Designing a minibinder for a bacterial nucleotidyl transferase domain

The starting design is a helical minibinder of 73 residues that rests its first and fourth helices against a bacterial nucleotidyl transferase domain-containing protein. All structures and binding effects here are computed rather than measured, and they may be mistaken.

Target sequence: MDALILAGGLGTRLREAVPDLPKPMAPIRNRPFLEHQMDYWIGQGVTRFILSVGYMHELIEAHFGGAYRQCPVVYAREATPLGTGGGLLLGLSQAQDDLVLVLNGDTFFEVNLTELRARHDALLADVTVALRRVAHNDRYGEVALDAQGNVATFSAAASGGEGIINGGVYLVRPAVLLGLGYAPGDKVALEQDLFPRLLKSGKRVAGFVTDTNFIDIGIPDDYYRAADVLPS

Starting design: DEEARREARIADRVYARYLPKYVSEEEYAEFQRLIAQPLSRDRQRKIRRIARKGAKRVPNPLIRRILLRLARQ

The two are predicted to dock like this:
Amino acid sequence: MDALILAGGLGTRLREAVPDLPKPMAPIRNRPFLEHQMDYWIGQGVTRFILSVGYMHELIEAHFGGAYRQCPVVYAREATPLGTGGGLLLGLSQAQDDLVLVLNGDTFFEVNLTELRARHDALLADVTVALRRVAHNDRYGEVALDAQGNVATFSAAASGGEGIINGGVYLVRPAVLLGLGYAPGDKVALEQDLFPRLLKSGKRVAGFVTDTNFIDIGIPDDYYRAADVLPS
Amino acid sequence: DEEARREARIADRVYARYLPKYVSEEEYAEFQRLIAQPLSRDRQRKIRRIARKGAKRVPNPLIRRILLRLARQ
């Protein structure tokens, strides 16, 4: 299965512990965060990577080259910032499978790929989103599910209380997303533009709720605990 | 051949990002002259020599490892 990793996004260089590196390359136990992510998904059955890159892409390309742990690595390069949805669409043009795993480049969510795929197939989904329950949501957009377990809405607002959040792990059908009518080079936000259009187009977006480990290295506390949480 | 050319261009851009702080002004000026030349084995050998010298001075272990690996070829 191809995995597409969104490693380029809109690069805002935040004041961080690693100012000279793009965020996906931040070191955890002396290895780039992106290596920990790729190792986990290789263990889940991923055989090829598409890296959607933008800010500091030369460093990412220099590090990984054309292969990682015998998995081919190819690159989708954003000439200008296209947003997370734009980077996703650019990367999907390089997909060789009719179902692709998509991953945020700065989060880790310990999702079982076999279970995620089984959910996708059971609901006859066009897209399946891995979702996490959180007790106190103060920063993530929330997701509402219908009675059948399909996504009904994506909200940009954090409730401050209990919620179900987008975990940044997806199964997608490239033909469905590439067929949404976006022009090449459009700046597209994943949650604000692409997913709402998907829903309005009558496509099925299934939710897969799992309460496994979740790390966002954009949060300092998460970055420092990542060494204890990430599978080695 | 075309892949080797792409790899060399990526390496040159990575070097240009990090080397200015870690080589002399004379060494960086030589690097800039070399990257302006057509690709050749001699050019690459000279660039890698400068890059190895600068890379050893880089304090960040991950960046140092990347630079040394690029310069090993």
């Amino acid at each position: 299965m191809d995995a597409l990793i969104l490693a380029g996004g809109l690069g805002t260089r935040l004041r961080e512990a690693v100012p000279d590196l793009p965020k996906p390359m931040a070191p955890i136990r002396n290895r780039p965060f992106l290596e920990h992510q790729m190792d986990y998904w290789i263990g889940q059955g991923v055989t090829r990577f598409i890296l959607s890159v933008g800010y500091m892409h030369e460093l990412i390309e220099a590090h990984f080259g054309g292969a990682y742990r015998q998995c081919p690595v190819v690159y989708a390069r954003e000439a200008t910032p296209l947003g997370t949805g734009g980077g996703l669409l650019l990367g999907l043009s390089q997909a060789q499978d009719d179902l692709v795993l998509v991953l945020n480049g700065d989060t880790f969510f310990e999702v079982n790929l076999t279970e995620l795929r089984a959910r996708h197939d059971a609901l006859l989904a066009d897209v399946t989103v891995a979702l996490r329950r959180v007790a106190h949501n103060d920063r993530y957009g929330e997701v509402a599910l219908d009675a059948q377990g399909n996504v009904a809405t994506f909200s940009a607002a954090a409730s401050g209380g209990e919620g179900i959040i987008n975990g940044g792990v997806y199964l997608v059908r490239p033909a469905v997303l590439l067929g949404l009518g976006y022009a090449p080079g459009d700046k597209v936000a994943l949650e604000q533009d692409l997913f709402p259009r998907l829903l309005k187009s009558g496509k099925r977006v299934a939710g897969f709720v799992t309460d496994t480990n979740f790390i966002d290295i954009g949060i300092p506390d998460d970055y420092y605990r990542a060494a204890d949480v990430l599978p080695s | 051949d075309e892949e080797a050319r792409r790899e060399a261009r990526i390496a040159d851009r990575v070097y240009a990002r990090y080397l200015p702080k870690y080589v002399s002004e004379e060494e960086y000026a030589e690097f800039q002259r070399l990257i302006a030349q057509p690709l050749s084995r001699d050019r690459q050998r000279k660039i890698r020599r400068i890059a190895r010298k600068g890379a050893k001075r880089v304090p960040n272990p991950l960046i140092r490892r990347i630079l040394l690996r690029l310069a090993r070829q």

Binder helix 1 lays I10, R13, V14, R17 and Y18 along the target's M56 to A62 stretch, with Y18 also reaching target D20. Helix 4 sets L62, I63, I66 and L70 against target P32, L21, L59, H63 and A62, while binder R65 and R69 hydrogen-bond to the target backbone. Each round mutates the current lead, initially this design, and is compared with it.

Round 1. I10G/R17K changes two helix 1 residues: I10 packs against target E58, E61 and A62, and R17 against target M56. The modelled interaction gets much weaker, and the start remains the current lead. No reliable pose emerges. Glycine removes a packing side chain and tends to loosen helices, a plausible cause, though R17K may contribute.

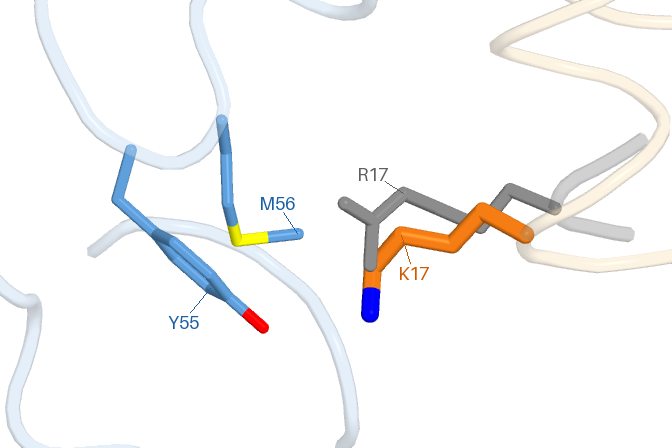
R17K beside target Y55 and M56, with the old side chain gray, the new one orange and target residues blue. Dashes in these pictures mark polar contacts in a single prediction; the description keeps to bonds found in a majority of the models.

Round 2. R6K/V14A alters R6, which lies near the like-charged target R77, and V14, which rests on target E58 and L59. Computed binding goes down, so neither is kept. K6 makes no steady contact, and A14 only grazes target E58 and A62. Binder R17 gains a salt bridge to target E58, but I10 loses that residue. Alanine probably underfills valine's space.

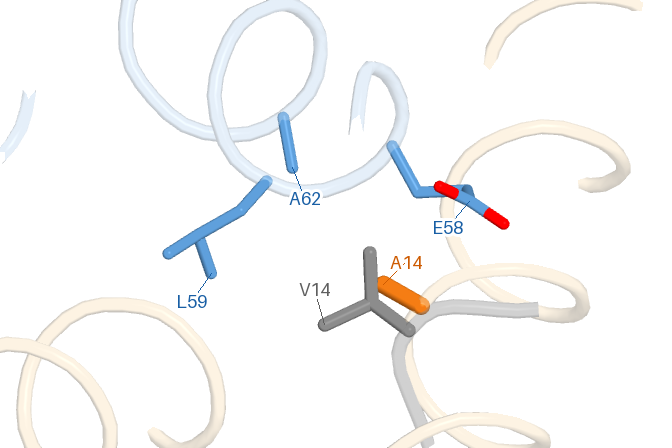
V14A with target E58, L59 and A62.

Round 3. In Y18F/D42E/L70A, Y18 hydrogen-bonds to the target D20 backbone and packs on target L59, D42 has no steady contact, and L70 leans on target A62. The variant is predicted to bind better and becomes the current lead. F18 packs against target D20 and L59, A70 hardly touches the target, and E42 stays clear. Binder R17 now reaches target L59, and binder L62 reaches target P27. Closer packing may outweigh the lost hydrogen bond, but no single mutation can be credited.

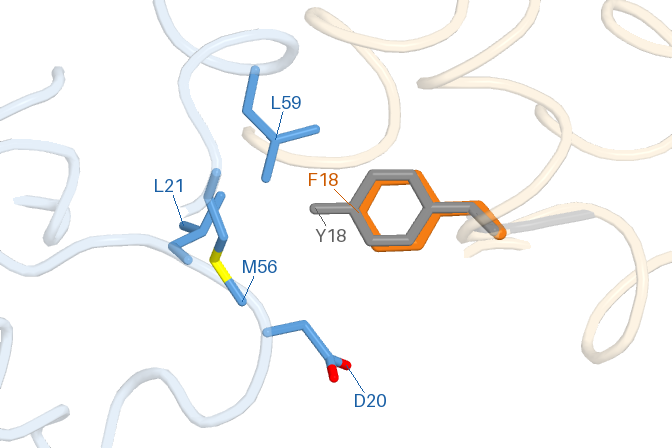
Y18F among target D20, L21, M56 and L59.

Round 4. R13N/I63E/I66P replaces R13, salt-bridged to target E58; I63, on target L21; and I66, on target L59 and H63. In the model it scores far below the current lead and is dropped. Its placement is uncertain. Proline disrupts helices and glutamate suits a leucine neighbour poorly, so either could be responsible.

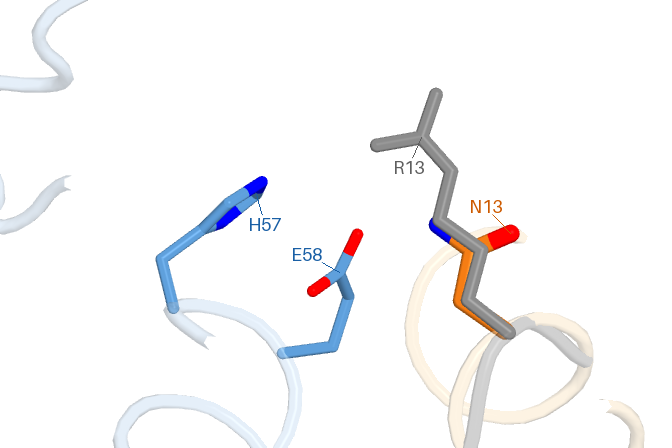
R13N near target H57 and E58, with the variant laid onto the earlier design's pose.

Round 5. I10V/V14I/I63L reshapes three hydrophobic residues: I10 on target E58, E61 and A62, V14 on target E58 and L59, and I63 on target L21. The set is predicted to be very harmful and is discarded. V10 retains only target E58, I14 keeps valine's partners, and L63 adds target D20 and L59. Binder R17 loses target L59. Exact shape seems to matter here, beyond hydrophobicity.

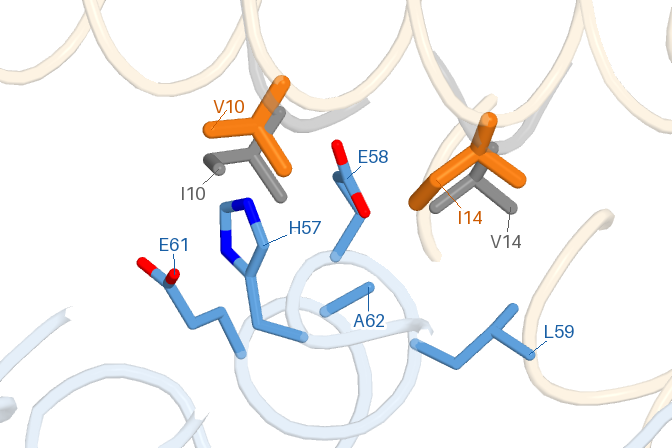
I10V and V14I with target H57, E58, L59, E61 and A62.

Round 6. R6F/I66A/A70M changes R6 near target R77, I66 on target L59 and H63, and A70, which brushes target A62. Computed binding falls sharply, leaving the current lead in place. The model cannot settle on a pose. Shrinking I66 may leave a gap that the other mutations cannot offset.

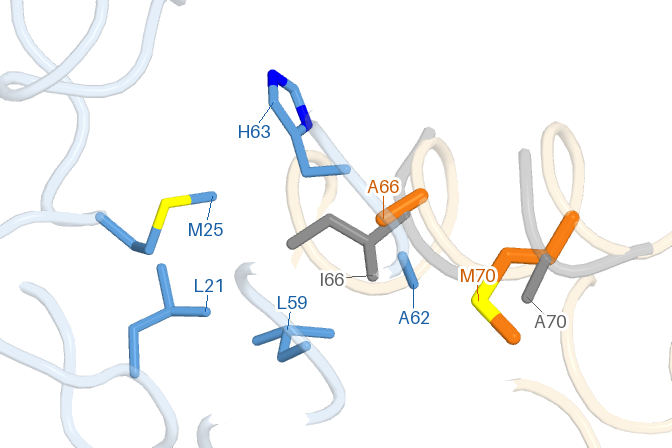
I66A and A70M with target L21, M25, L59, A62 and H63.

Round 7. R6D/L62R/I66L reverses the charge near target R77, replaces L62 on target L21, P27 and P32, and swaps I66 on target L59 and H63 for its isomer. The variant is predicted to bind much worse and is set aside. It has no dependable pose. Arginine's charge is probably ill suited to a patch of leucine and prolines.

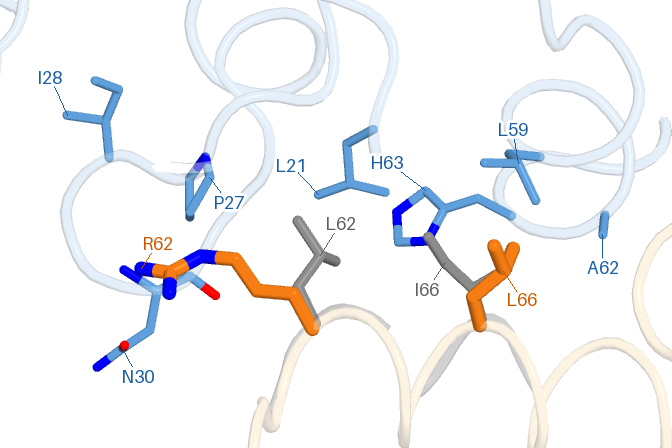
L62R and I66L near target L21, P27, N30, L59 and H63, with the variant laid onto the earlier design's pose.

Round 8. R13H/V14Y/L62M alters R13 at target E58, V14 on target E58 and L59, and L62 on target L21, P27 and P32. The modelled interaction weakens greatly, and the current lead stands. No trustworthy arrangement is found. Tyrosine may be too bulky for valine's place, although its effect is not isolated.

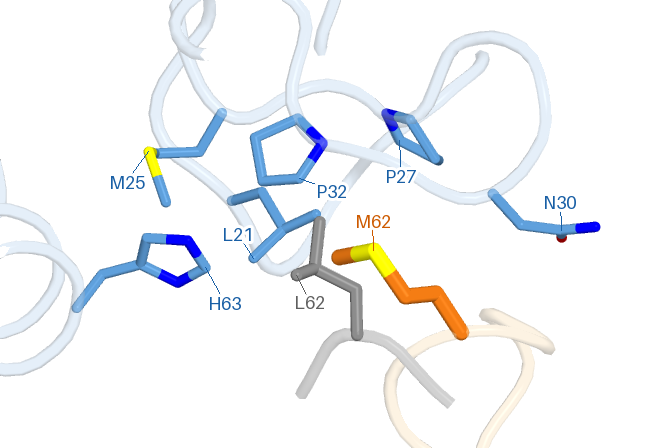
L62M with target L21, M25, P27, N30, P32 and H63.

Round 9. R6F/R13N/R65A removes three arginines: R6 near target R77, R13 paired with target E58, and R65, hydrogen-bonded to the target N30 backbone. Predicted binding scores far below the current lead's, so all three arginines stay. F6 packs against target R77 and N13 hydrogen-bonds to target E58, while A65 makes no lasting contact. Losing the backbone bond may be part of the cost.

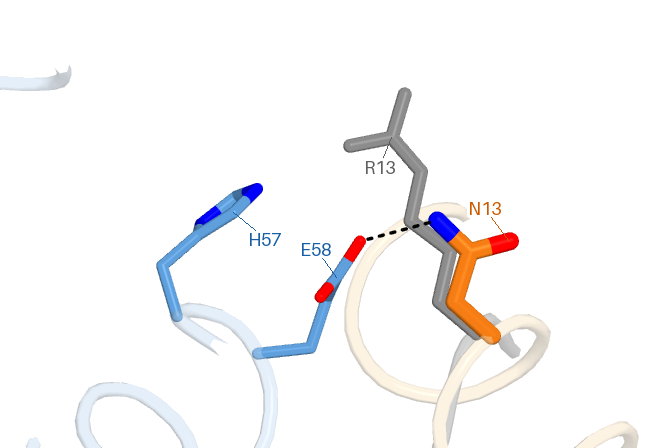
R13N beside target H57 and E58.

Round 10. R13K/R17H/I66M changes R13 at target E58, R17 on target M56 and L59, and I66 on target L59 and H63. Computed binding goes down steeply, and the variant is rejected. K13 touches target E58 without a salt bridge, and H17 adds a hydrogen bond to the target D20 backbone. M66 trades target H63 for L21, which binder L62 loses. That rearrangement may spoil the fit of helix 4.

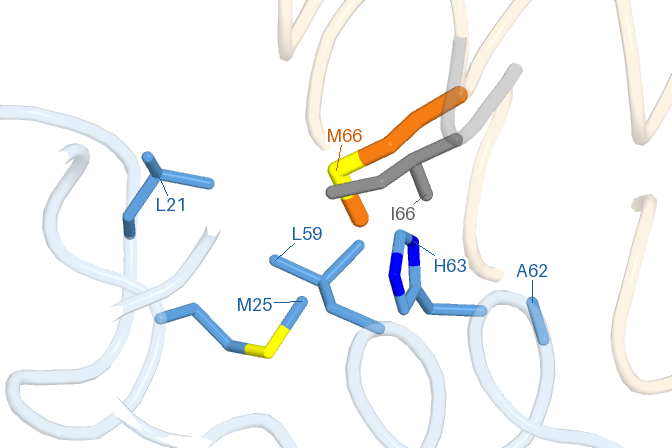
I66M with target L21, M25, L59, A62 and H63.

Round 11. I63V/I66V/A70Q shortens I63 on target L21 and I66 on target L59 and H63, and enlarges A70 beside target A62. Together they are predicted to be strongly harmful, and none is retained. The pose is unresolved. The valines may be too short to maintain the hydrophobic packing.

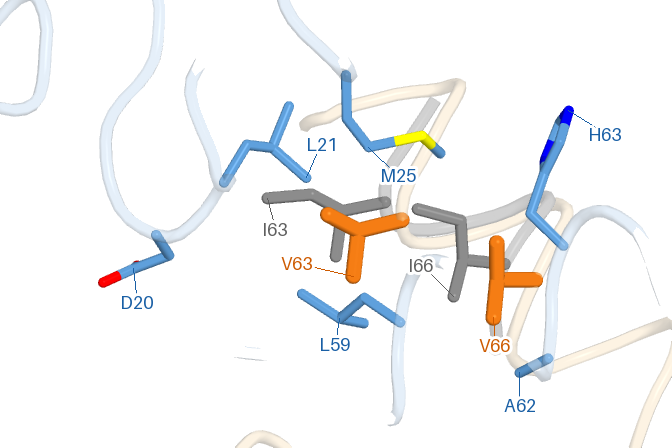
I66V and I63V with target D20, L21, M25, L59, A62 and H63.

Round 12. R13G/R69K replaces R13, salt-bridged to target E58, and R69, which packs on target H63 and hydrogen-bonds to its backbone and side chain. The modelled interaction gets stronger, making this the current lead. G13 barely meets target E58, while K69 keeps the packing and backbone bond. Binder R6 no longer sits close to target R77, which may relieve repulsion. The R13 salt bridge appears dispensable, so its loss alone is a poor explanation for earlier declines.

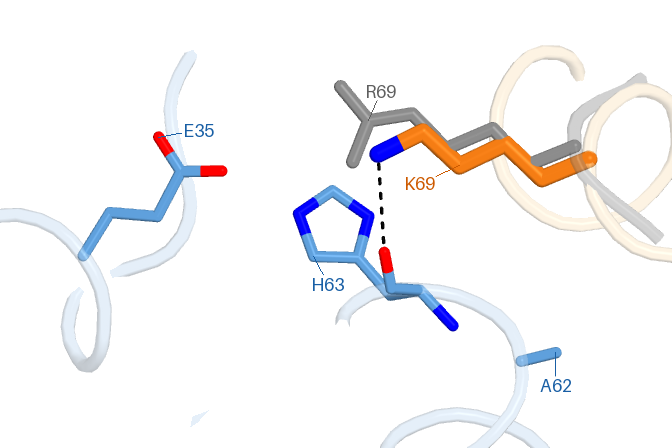
R69K with target E35, A62 and H63.

Round 13. R6Y/V14N changes R6, now salt-bridged to target E61, and V14 on target E58 and L59. The pair is predicted to bind far worse and is not carried forward. No convincing pose forms. Tyrosine cannot supply the salt bridge, and polar asparagine probably fits poorly against leucine.

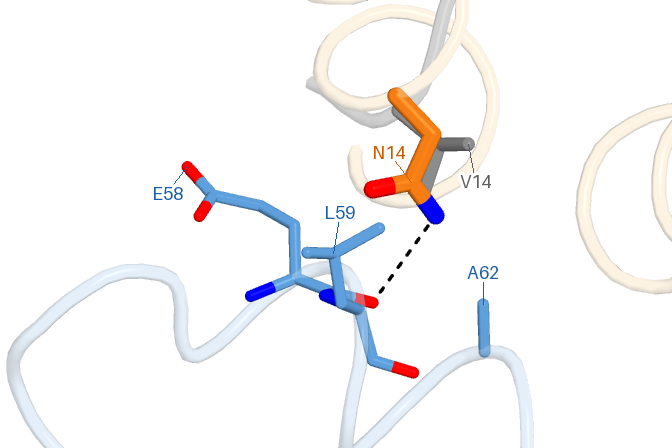
V14N with target E58, L59 and A62.

Round 14. V14L/K21N enlarges V14 on target E58 and L59 and replaces K21, which forms a salt bridge with target D20. Computed binding drops a long way, so the current lead holds. L14 keeps valine's partners, but N21 has no steady contact. Binder R17, F18 and L62 lose target L59, D20 and P27, respectively. Leucine may nudge the binder outward, compounding the lost charge pair.

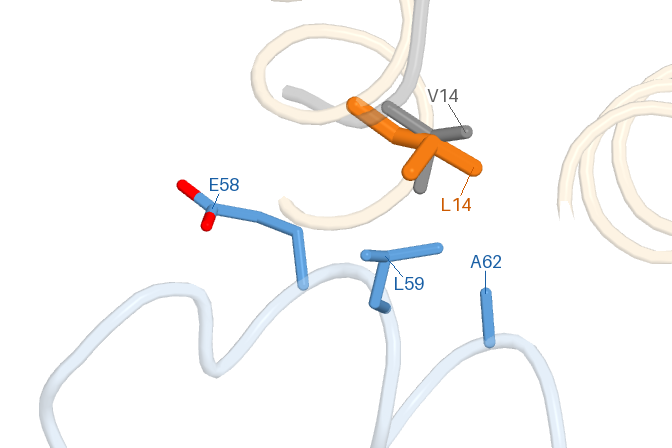
V14L with target E58, L59 and A62.

Round 15. E25P/Y28N/R57N mutates residues in binder helices 2 and 3 that have no steady target contact. The combination is predicted to be helpful and becomes the current lead. The new residues also stay off the target, so contacts do not explain the gain. An effect on the binder's own fold is possible.

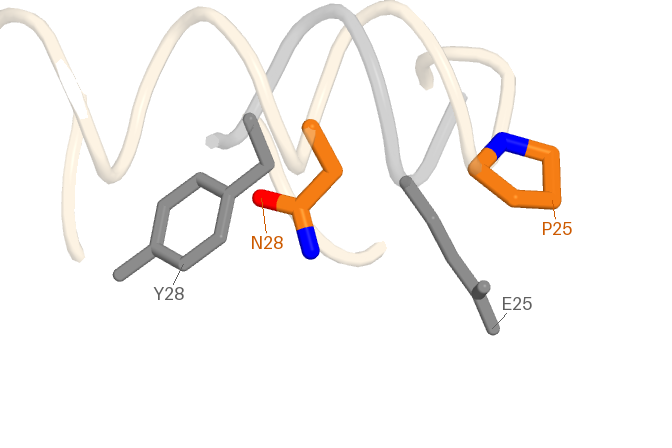
E25P and Y28N, with no target residue close enough to be drawn.

Round 16. R6H/V14A/K69N alters R6, paired with target E61; V14, on target E58 and L59; and K69, on target H63. The modelled interaction becomes much weaker, and the mutations are dropped. H6 hydrogen-bonds to target E61 and R77, but A14 makes only glancing contact and N69 loses its hold. Binder R17 and I66 lose target L59, and the binder K21 salt bridge disappears, suggesting a broadly loosened interface.

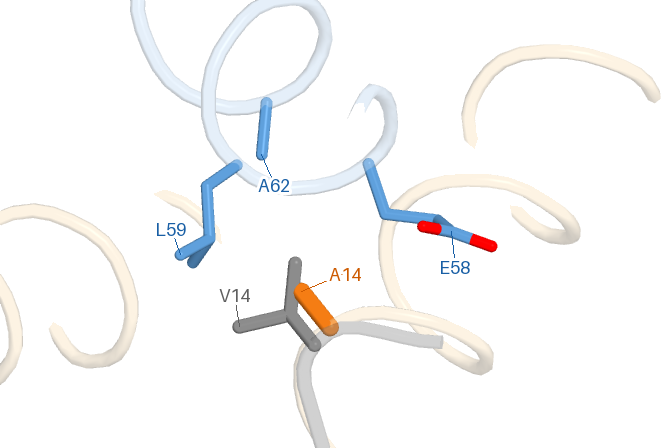
V14A beside target E58, L59 and A62.

The best design comes from round 15 and carries Y18F/D42E/L70A, R13G/R69K and E25P/Y28N/R57N. It is predicted to bind far better than the start, with a confidently modelled interface.

Final design: DEEARREARIADGVYARFLPKYVSPEENAEFQRLIAQPLSRERQRKIRRIARKGAKNVPNPLIRRILLKAARQ

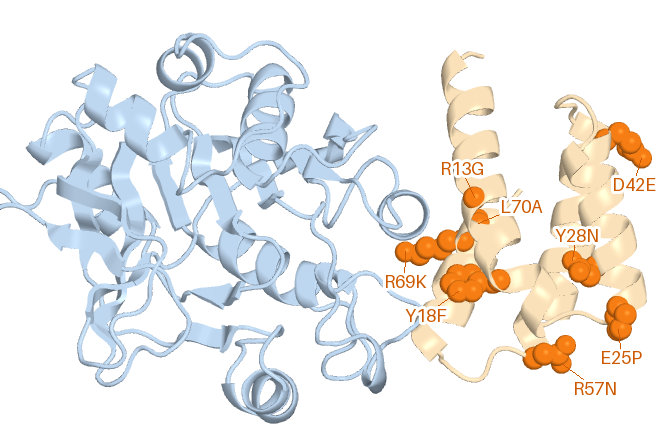
The whole final complex, with the target pale blue, the binder pale orange and side chains that differ from the start as orange spheres.

The predictions favor closely fitted hydrophobic side chains around target L59 and L21. On binder helix 1, that means isoleucine at 10, valine at 14 and phenylalanine at 18, with R17 lying across target M56 and L59. On helix 4, it means leucine at 62 and isoleucines at 63 and 66. Around this core, they favor long, positive binder residues: R6 and K21 pair with target E61 and D20, while R65 and K69 bond to the backbone at target N30 and H63. Binder positions 13 and 70 can be small.

The predictions argue against putting charge, proline or glycine in the core, and even against conservative swaps there. Every variant that changes binder V14 or I66 has weaker computed binding, though each also carries other mutations, so the preferences at individual positions remain inferences.